Side-chain swaps in a nanobody against a STAS/SEC14 domain-containing protein

The site on this STAS/SEC14 domain-containing protein from Zetaproteobacteria posed a problem of mixed chemistry. Its helices, loops and strand set oily side chains among amides and charges, so a binder had to cover nonpolar surface without stranding polar groups away from water.

Target sequence: MHQNRSINRSGAISYRLLINQEDDVLRVKLSGQWAYRDSKAFWAMVVRKSQARGLNKVLVMFQLVDSISIQQACELARSASIAFRDQNIRLAVADCNKRSFPNISFWQMAADGSNSSQLFEQMNDAEQWLENN

Starting nanobody sequence: QVQLQESGGGLVQPGGSLRLSCAASGSISSNNAVGWYRQTPGNQRELVATIFSDNAKFYADSLKGRFTISRENAENTVYLQMNSLKPEDTAIYYCKYVNAWSSGKGSSYWGQGTQVTVSS

The predicted pose of the binder on its target:
């Protein structure tokens, strides 16, 4: 069981981060109000956790209540592309927040042409993509 | 289905300018993004710039300031204005059209590419 963490920022923003391993996949779930801040640090942490366990498959699930701007969505995807470059780690991202998904769905446009990551609307599709590739 | 036609590439001297055009036709959605990518031999395609249907724009850090993405008000043609061109900008430039993912449905389309060569 990995740590839950709440960070209060600017008027009671708080989120939870769950990290565990299931089979050969690092699973990261982020829920609550994160405000999409400091995405570079988030991805760096995910890469370090995967490397520490010797894993090359990562599933990140966003269950945030925040809305995301196009600029935030682009930075989220671009910082992921940079962090995972040359790491031999495949990243699947699932986002179930209907208010954010239209902007985050442009993931491939903002991920700097990288094919090391892919966005999914549903977790089952992300899991199958990781299993089949 | 969407078809894309790039144009405007060619041979130009260092310091020169080119304007690339990406004309889209077919089933154009109201919520979309168009991006320019470039590719050199042996490398992955690199995102250069993106324009969204709400006119938001994104530029790769290494190219900021020299390139400007824009679109015609009719939203069927996207332009990449490339100024102060350098030999390292030599590449095949591709446009990519993506509609917003909705209800498990999303699509993307690539153009055929247009060559940009910067050489003295």
């Amino acid at each position: 069981m990995h740590q839950n963490r709440s960070i209060n920022r600017s008027g009671a923003i708080s989120y939870r981060l769950l990290i565990n391993q299931e089979d050969d996949v690092l699973r990261v779930k982020l829920s609550g109000q994160w405000a999409y801040r400091d995405s570079k640090a988030f991805w760096a942490m995910v890469v370090r956790k995967s490397q520490a366990r010797g894993l090359n498959k990562v599933l990140v699930m966003f269950q945030l209540v925040d809305s995301i701007s196009i600029q935030q969505a682009c930075e989220l995807a671009r910082s992921a592309s940079i962090a995972f470059r040359d790491q031999n780690i495949r990243l699947a991202v699932a986002d179930c927040n209907k208010r954010s998904f239209p902007n985050i769905s442009f993931w491939q446009m903002a991920a700097d042409g990288s094919n090391s990551s892919q966005l999914f609307e549903q977790m089952n599709d992300a899991e199958q993509w990781l299993e089949n590739n | 289905q969407v078809q894309l036609q790039e144009s405007g590439g060619g041979l130009v001297q260092p310091g020169g300018s080119l304007r690339l055009s990406c004309a889209a036709s077919g089933s154009i959605s109201s919520n979309n993004a168009v991006g320019w990518y470039r590719q050199t031999p042996g490398n992955q395609r690199e995102l250069v710039a993106t324009i969204f249907s709400d006119n938001a724009k994104f530029y790769a850090d290494s190219l900021k300031g020299r390139f400007t993405i824009s679109r015609e008000n009719a939203e069927n043609t996207v332009y990449l204005q490339m100024n102060s061109l350098k030999p390292e900008d030599t590449a095949i430039y591709y446009c990519k059209y993506v509609n917003a993912w909705s209800s498990g449905k999303g699509s993307s389309y690539w153009g055929q590419g247009t060559q940009v060569t910067v050489s003295s």

All structures and binding effects described here were computed, and none was measured. Residues are numbered sequentially along each chain, not by an antibody scheme. Each mutant was made from, and compared with, the best design so far, called the incumbent.

Mutant 1. Binder alanine 56 went to asparagine in CDR2, and serine 103 to alanine in CDR3. Ala56 had rested on target Ile70, and Ser103 had grazed target Glu121. With both swaps introduced, predicted binding improved, and this mutant became the incumbent. Asn56 stayed on Ile70, Ala103 brushed target Leu119, Phe120 and Glu121, and binder Phe52 gained contact with target Asn103. The broader coverage may have helped, but neither swap could be credited alone.

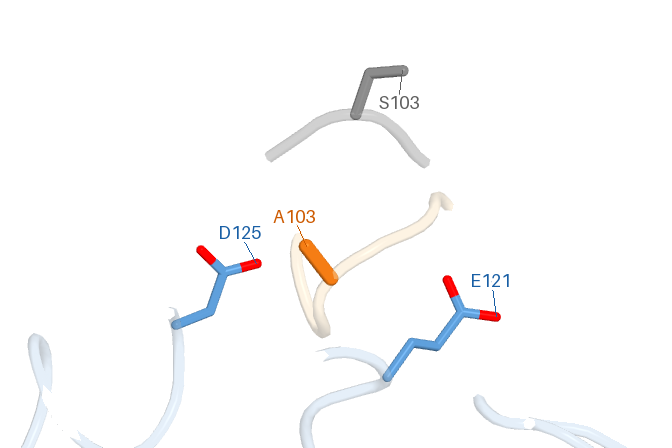
Serine 103 to alanine near target Glu121 and Asp125, with the old binder laid onto the new pose; in the close-ups, old side chains are gray, new ones orange and target residues blue. Throughout, dashed lines are the polar contacts of just the one model drawn; a bond that most other predictions lack is treated as absent in the text.

Mutant 2. Binder alanine 33, in CDR1 and packed against target Met109, went to valine. The swap lowered predicted affinity. The model could not place the mutant reliably, perhaps because a branched side chain needed more room than there was beside the methionine.

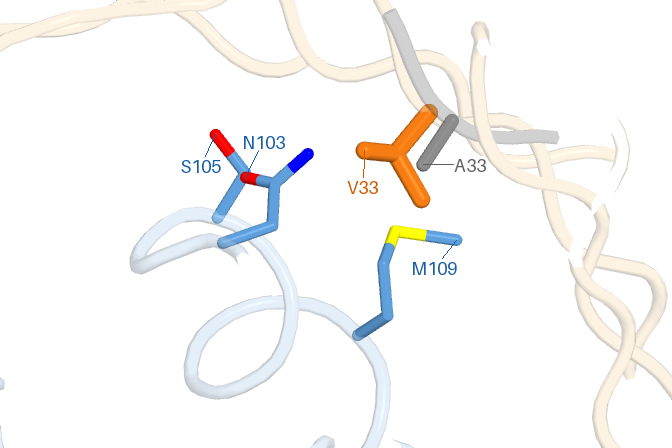
Alanine 33 to valine, with target Asn103, Ser105 and Met109.

Mutant 3. Binder phenylalanine 58 went to glycine. Its ring, in CDR2, had lain against Gln71 and Cys74 of a target helix. This variant was predicted to be a much weaker binder than the incumbent, and had no dependable pose. Removing the side chain probably uncovered the helix and loosened the binder's backbone.

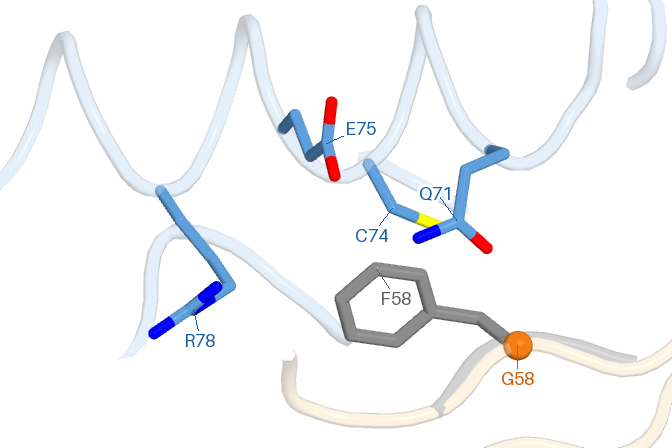
Phenylalanine 58 to glycine, laid onto the earlier pose, with target Gln71, Cys74, Glu75 and Arg78.

Mutant 4. Binder phenylalanine 52 went to tyrosine, at a CDR2 position touching target Ile70, Cys74, Asn103 and Phe106. The modelled complex held together far less tightly than the incumbent's, and its geometry was uncertain. In these largely nonpolar surroundings, the added hydroxyl may have lacked space or a hydrogen-bond partner.

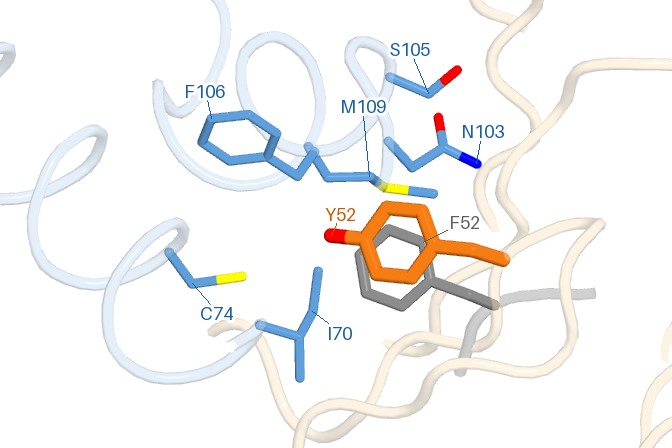
Phenylalanine 52 to tyrosine among target Ile70, Cys74, Asn103 and Phe106.

Mutant 5. In binder CDR3, valine 98 went to leucine and alanine 103 to arginine. Val98 had packed on target Gln108 and Met109, while Ala103 had skimmed target Leu119, Phe120 and Glu121. When these swaps were made, predicted binding weakened sharply. No trustworthy arrangement emerged. Both side chains were larger, so either could have crowded the interface.

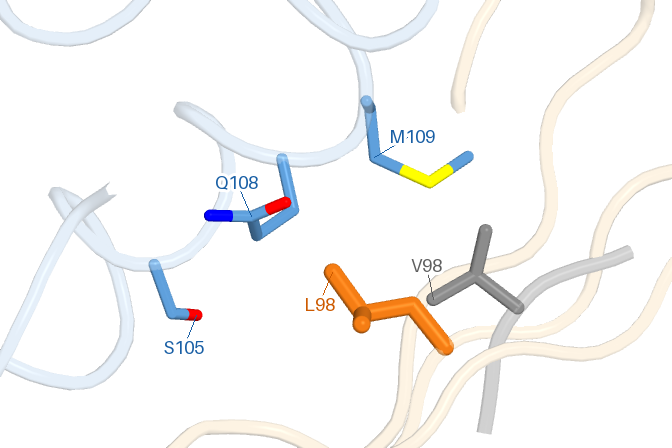
Valine 98 to leucine, with target Ser105, Gln108 and Met109.

Mutant 6. Binder asparagine 56, resting on target Ile70, went to serine. The effect was a large fall in computed affinity, with no settled pose. A small hydroxyl-bearing side chain may have suited isoleucine poorly. Size alone was an unlikely explanation, since alanine had made this contact in the starting design.

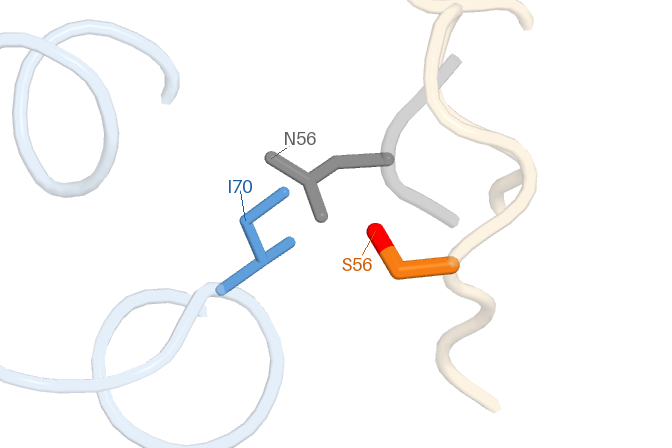
Asparagine 56 to serine beside target Ile70.

Mutant 7. Binder glycine 35, at the end of CDR1 and only just in contact with target Met109, went to histidine. The variant was a far weaker binder in the prediction and could not be positioned with confidence. The ring probably took up space that glycine had left for the methionine.

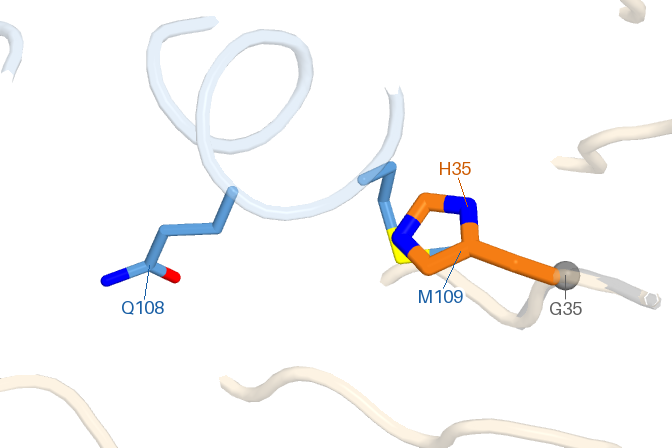
Glycine 35 to histidine, laid onto the earlier pose, with target Gln108 and Met109.

Mutant 8. Binder phenylalanine 58 went to leucine, and asparagine 99, in CDR3, to lysine. Phe58 had covered target Gln71 and Cys74, and Asn99 had grazed target Gln108. The complex was predicted to be much less tight than the incumbent's, and its pose was unresolved. Leucine may have been a poor substitute for a flat ring, though the new charge could also have been responsible.

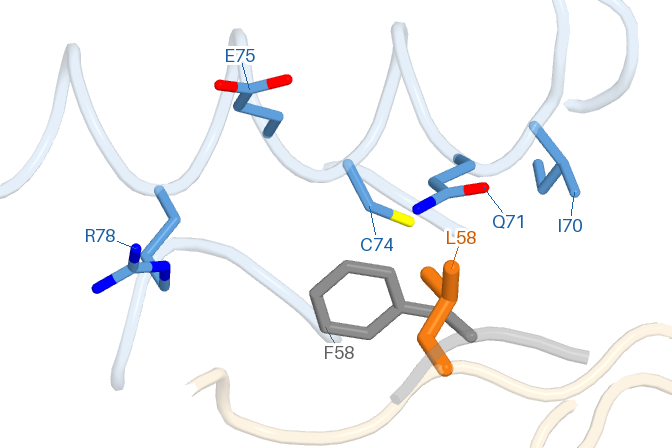
Phenylalanine 58 to leucine, with target Gln71, Cys74, Glu75 and Arg78.

Mutant 9. Binder valine 34, in CDR1 and at the fringe of target Met109, went to threonine. With this swap in place, predicted binding improved, giving a new incumbent. Thr34 still scarcely touched Met109, but hydrogen bonds appeared from binder Asp54 to target Asn103, from the binder Tyr59 backbone to target Gln71, and from binder Lys96 to the Met109 backbone. Binder Tyr37 lost its packing on Met109. Threonine resembles valine in shape, so it may have acted indirectly, subtly reseating nearby residues.

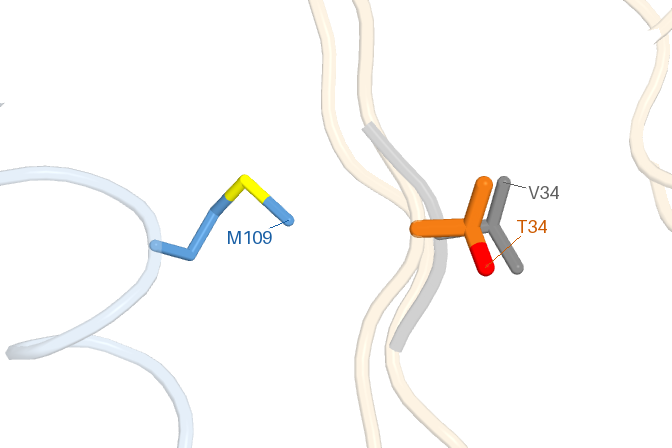
Valine 34 to threonine near target Met109.

Mutant 10. Binder asparagine 56 went to glycine and asparagine 99 to glutamate. The first had leaned on target Ile70, and the second had brushed target Gln108. Together the swaps greatly lowered predicted affinity and left no credible pose. Loss of the Ile70 contact was a plausible cause, but could not be separated from the added negative charge.

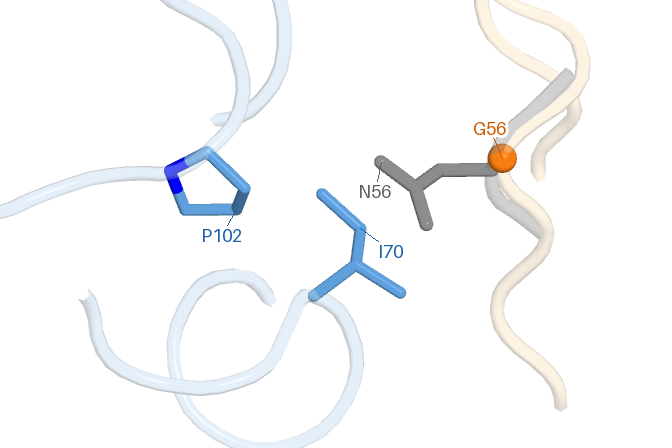
Asparagine 56 to glycine, laid onto the earlier pose, with target Ile70 and Pro102.

Mutant 11. In binder CDR3, asparagine 99 went to histidine and serine 102 to aspartate. They had lightly touched target Gln108 and Glu121, respectively. This variant was modelled as a weaker binder than the incumbent. His99 grazed target Ser105 and Gln108, Asp102 made no lasting contact, and binder Ala100 came off Ser105. Repulsion between Asp102 and Glu121 might have shifted the loop, although the histidine may have contributed.

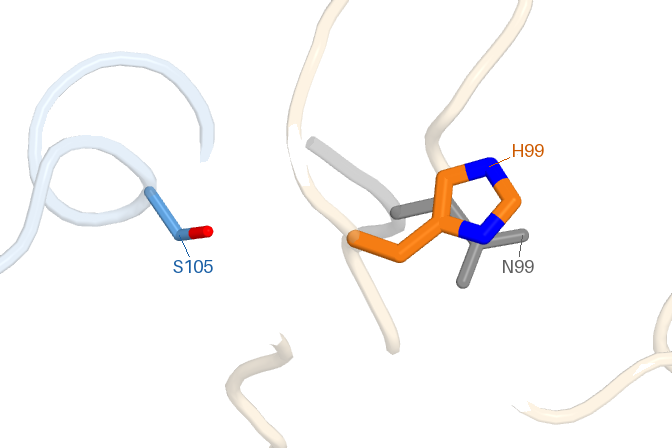
Asparagine 99 to histidine beside target Ser105.

Mutant 12. Binder phenylalanine 52 went to leucine and serine 102 to glycine. Phe52 had packed among target Ile70, Cys74, Asn103, Ser105 and Phe106, whereas Ser102 had merely brushed target Glu121. The computed complex was far less tight, with no reliable geometry. Leucine probably could not fill the ring's place, though a more flexible CDR3 could also have mattered.

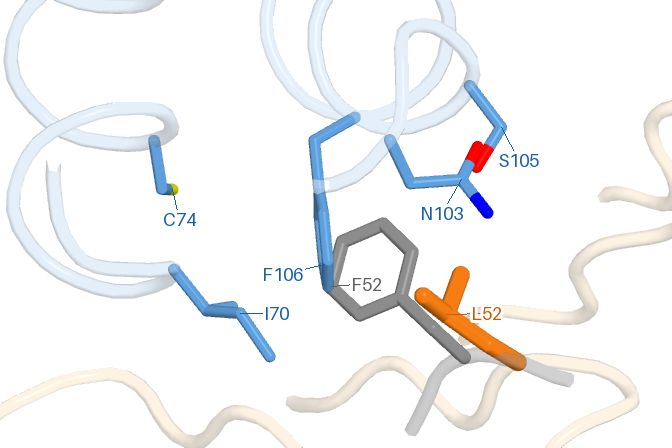
Phenylalanine 52 to leucine among target Ile70, Cys74, Asn103, Ser105 and Phe106.

Mutant 13. Binder alanine 100, in CDR3 against target Ile104 and Ser105, went to leucine. Once leucine was introduced, predicted binding weakened. Leu100 kept both contacts and binder Tyr37 regained target Met109. However, binder Lys96 lost its packing and hydrogen bond to Met109, and the binder Gly104 backbone lost its bond to target Gln118. The extra bulk seemed to have levered CDR3 away from its other partners.

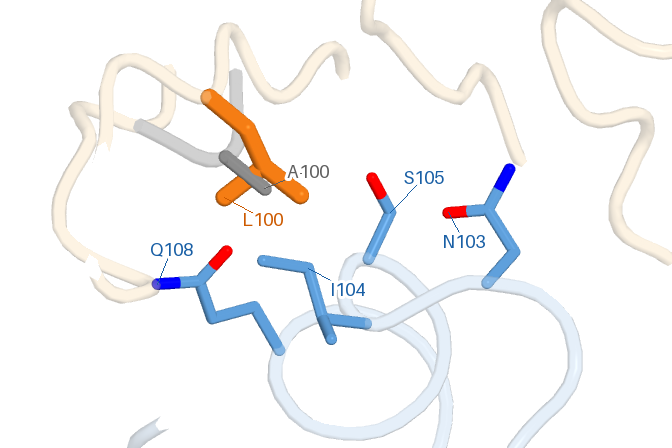
Alanine 100 to leucine, with target Asn103, Ile104, Ser105 and Gln108.

Mutant 14. Binder phenylalanine 58, now lying across target Gln71, Cys74 and Glu75, went to aspartate. The swap cut predicted affinity steeply, and the pose became uncertain. Aspartate gave up the ring's surface and would have put a negative charge near Glu75, both probably unfavorable.

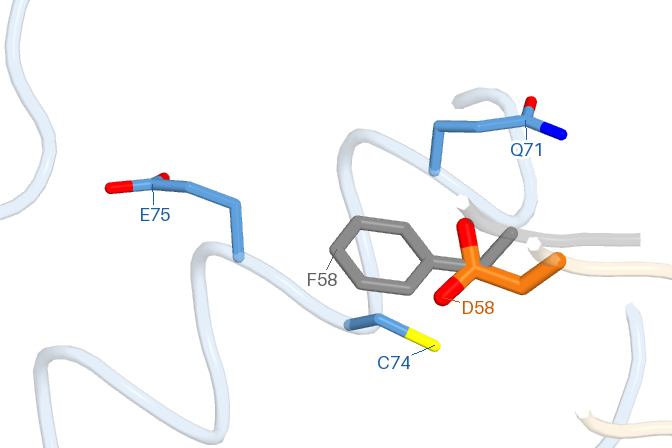
Phenylalanine 58 to aspartate, with target Gln71, Cys74 and Glu75.

Mutant 15. Binder phenylalanine 58 went to tyrosine, starting from the same contacts with target Gln71, Cys74 and Glu75. The variant was predicted to be a stronger binder and became the incumbent. Tyr58 packed on Gln71 and Cys74 but no longer on Glu75, and binder Gln44 lost a hydrogen bond to target Arg85. These contacts did not explain the gain. The ring was retained, however, and this polar helix face may have accommodated a hydroxyl better than the surroundings of binder Phe52 had.

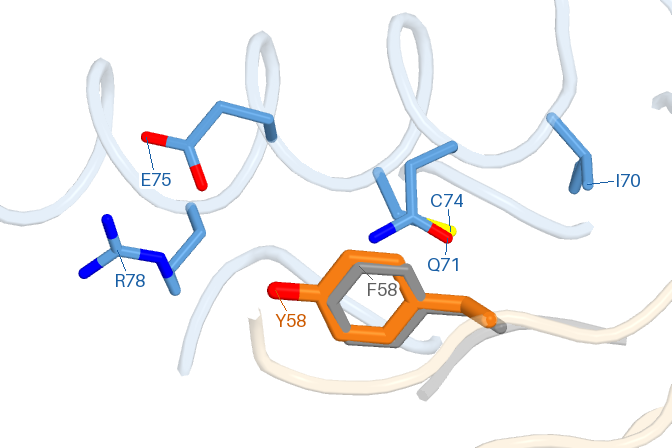
Phenylalanine 58 to tyrosine, with target Gln71, Cys74, Glu75 and Arg78.

Mutant 16. Binder lysine 57 went to threonine in CDR2, and glycine 106 to threonine in CDR3. Lys57 had skimmed target Ile70 and Gln71, and Gly106 had skimmed target Gln108. The complex was predicted to be much less tight than the incumbent's. The nanobody shifted, with the Thr57 backbone bonding to Gln71, Thr106 packing on target Ser105, and binder Ala33 and Ala100 meeting target Phe106. Binder Phe52 and Asp54 lost target Asn103, and binder Tyr59 lost its bond to Gln71. The new contacts apparently did not repay the disruption of CDR2.

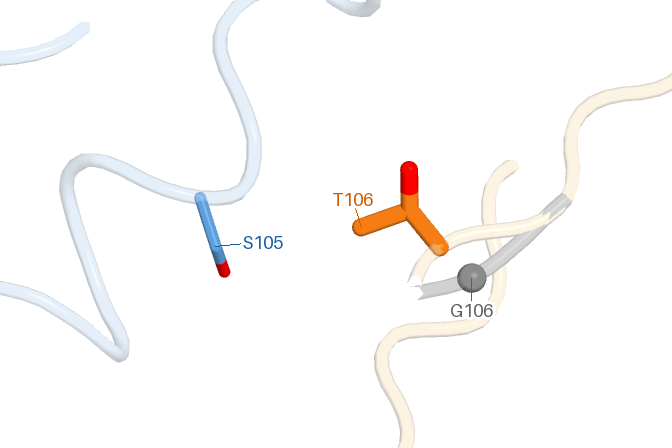
Glycine 106 to threonine near target Ser105, with the old binder laid onto the new pose.

Mutant 17. Binder asparagine 32 went to valine in CDR1, and alanine 103 to arginine. Asn32 had grazed target Ser105. Ala103 had by now settled against target Leu119, Phe120 and Glu121, with a backbone hydrogen bond to Glu121. When both swaps were made, predicted binding weakened. Val32 packed on Ser105, but Arg103 only brushed target Ile104 and Glu121, forming no salt bridge. Binder Phe52 lost target Asn103, and binder Ala100 lost Ile104 and Ser105. Arginine may have been too bulky here, though it was never tested alone.

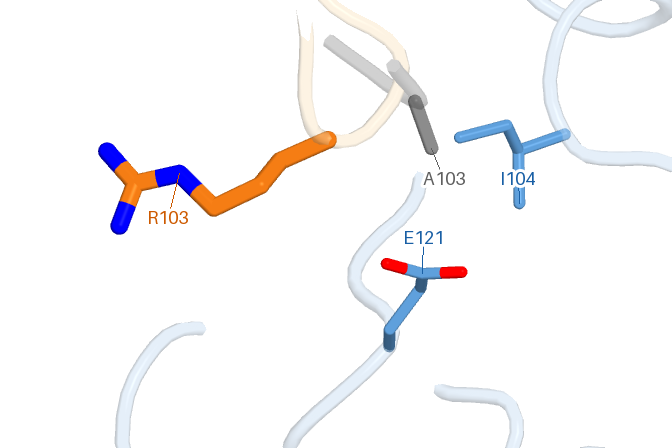
Alanine 103 to arginine near target Ile104 and Glu121, with the old binder laid onto the new pose.

Mutant 18. In binder CDR3, glycine 104 went to serine and glycine 106 to threonine. The Gly104 backbone had hydrogen-bonded to target Gln118 and to the backbone of target Leu119, while Gly106 had hardly touched target Gln108. The pair raised predicted affinity and was kept. Ser104 retained the Gln118 bond, though not the Leu119 one, and packed on Gln118 and target Phe120. Thr106 packed on Gln108 and hydrogen-bonded to it. Small polar side chains probably added contact while steadying the loop. Thr106 had also appeared in mutant 16, so its effect could not be judged apart from the accompanying swap.

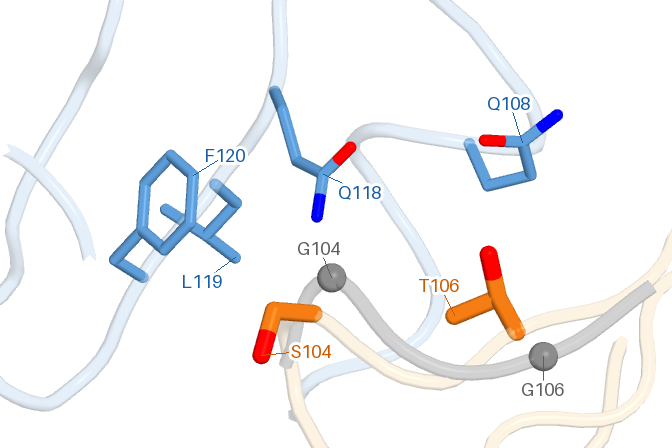
Glycine 104 to serine and glycine 106 to threonine, with target Gln108, Gln118, Leu119 and Phe120.

Mutant 18 was the best design overall, with a confidently modelled interface and far better predicted binding than the start. It carried binder Thr34, Asn56, Tyr58, Ala103, Ser104 and Thr106.

Final nanobody sequence: QVQLQESGGGLVQPGGSLRLSCAASGSISSNNATGWYRQTPGNQRELVATIFSDNNKYYADSLKGRFTISRENAENTVYLQMNSLKPEDTAIYYCKYVNAWSASKTSSYWGQGTQVTVSS

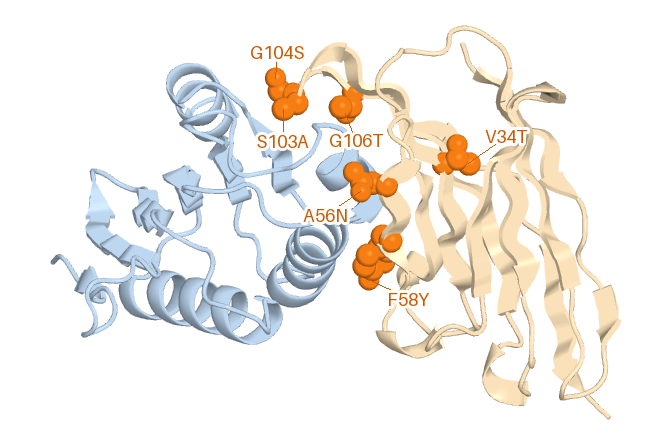
The whole final complex, with the target pale blue, the binder pale orange and side chains that differ from the start shown as orange spheres.

The predictions favored a close fit around target Met109, with binder Ala33, Thr50 and Val98 packing against it, Gly35 leaving room and Thr34 alongside. Binder Tyr37 and Lys96 supplied hydrogen bonds to its backbone. They also favored two aromatic rings in CDR2: phenylalanine at 52 among target Ile70, Cys74, Asn103 and Phe106, and tyrosine at 58 over target Gln71 and Cys74. Asparagine at binder 56 was preferred to serine against Ile70.

In CDR3, the favored side chains were small. Alanines at binder 100 and 103 lay against target Ile104 and its surroundings, while serine at 104 and threonine at 106 met the target's Gln118 and Gln108 amides.

The predictions argued against added bulk at binder 33, 35 and 100, a hydroxyl on the ring at 52, and loss of the ring at 58. Leucine at 52 or 98, threonine at 57 and new charges at 99, 102 or 103 also looked worth avoiding, though that evidence came only from paired swaps.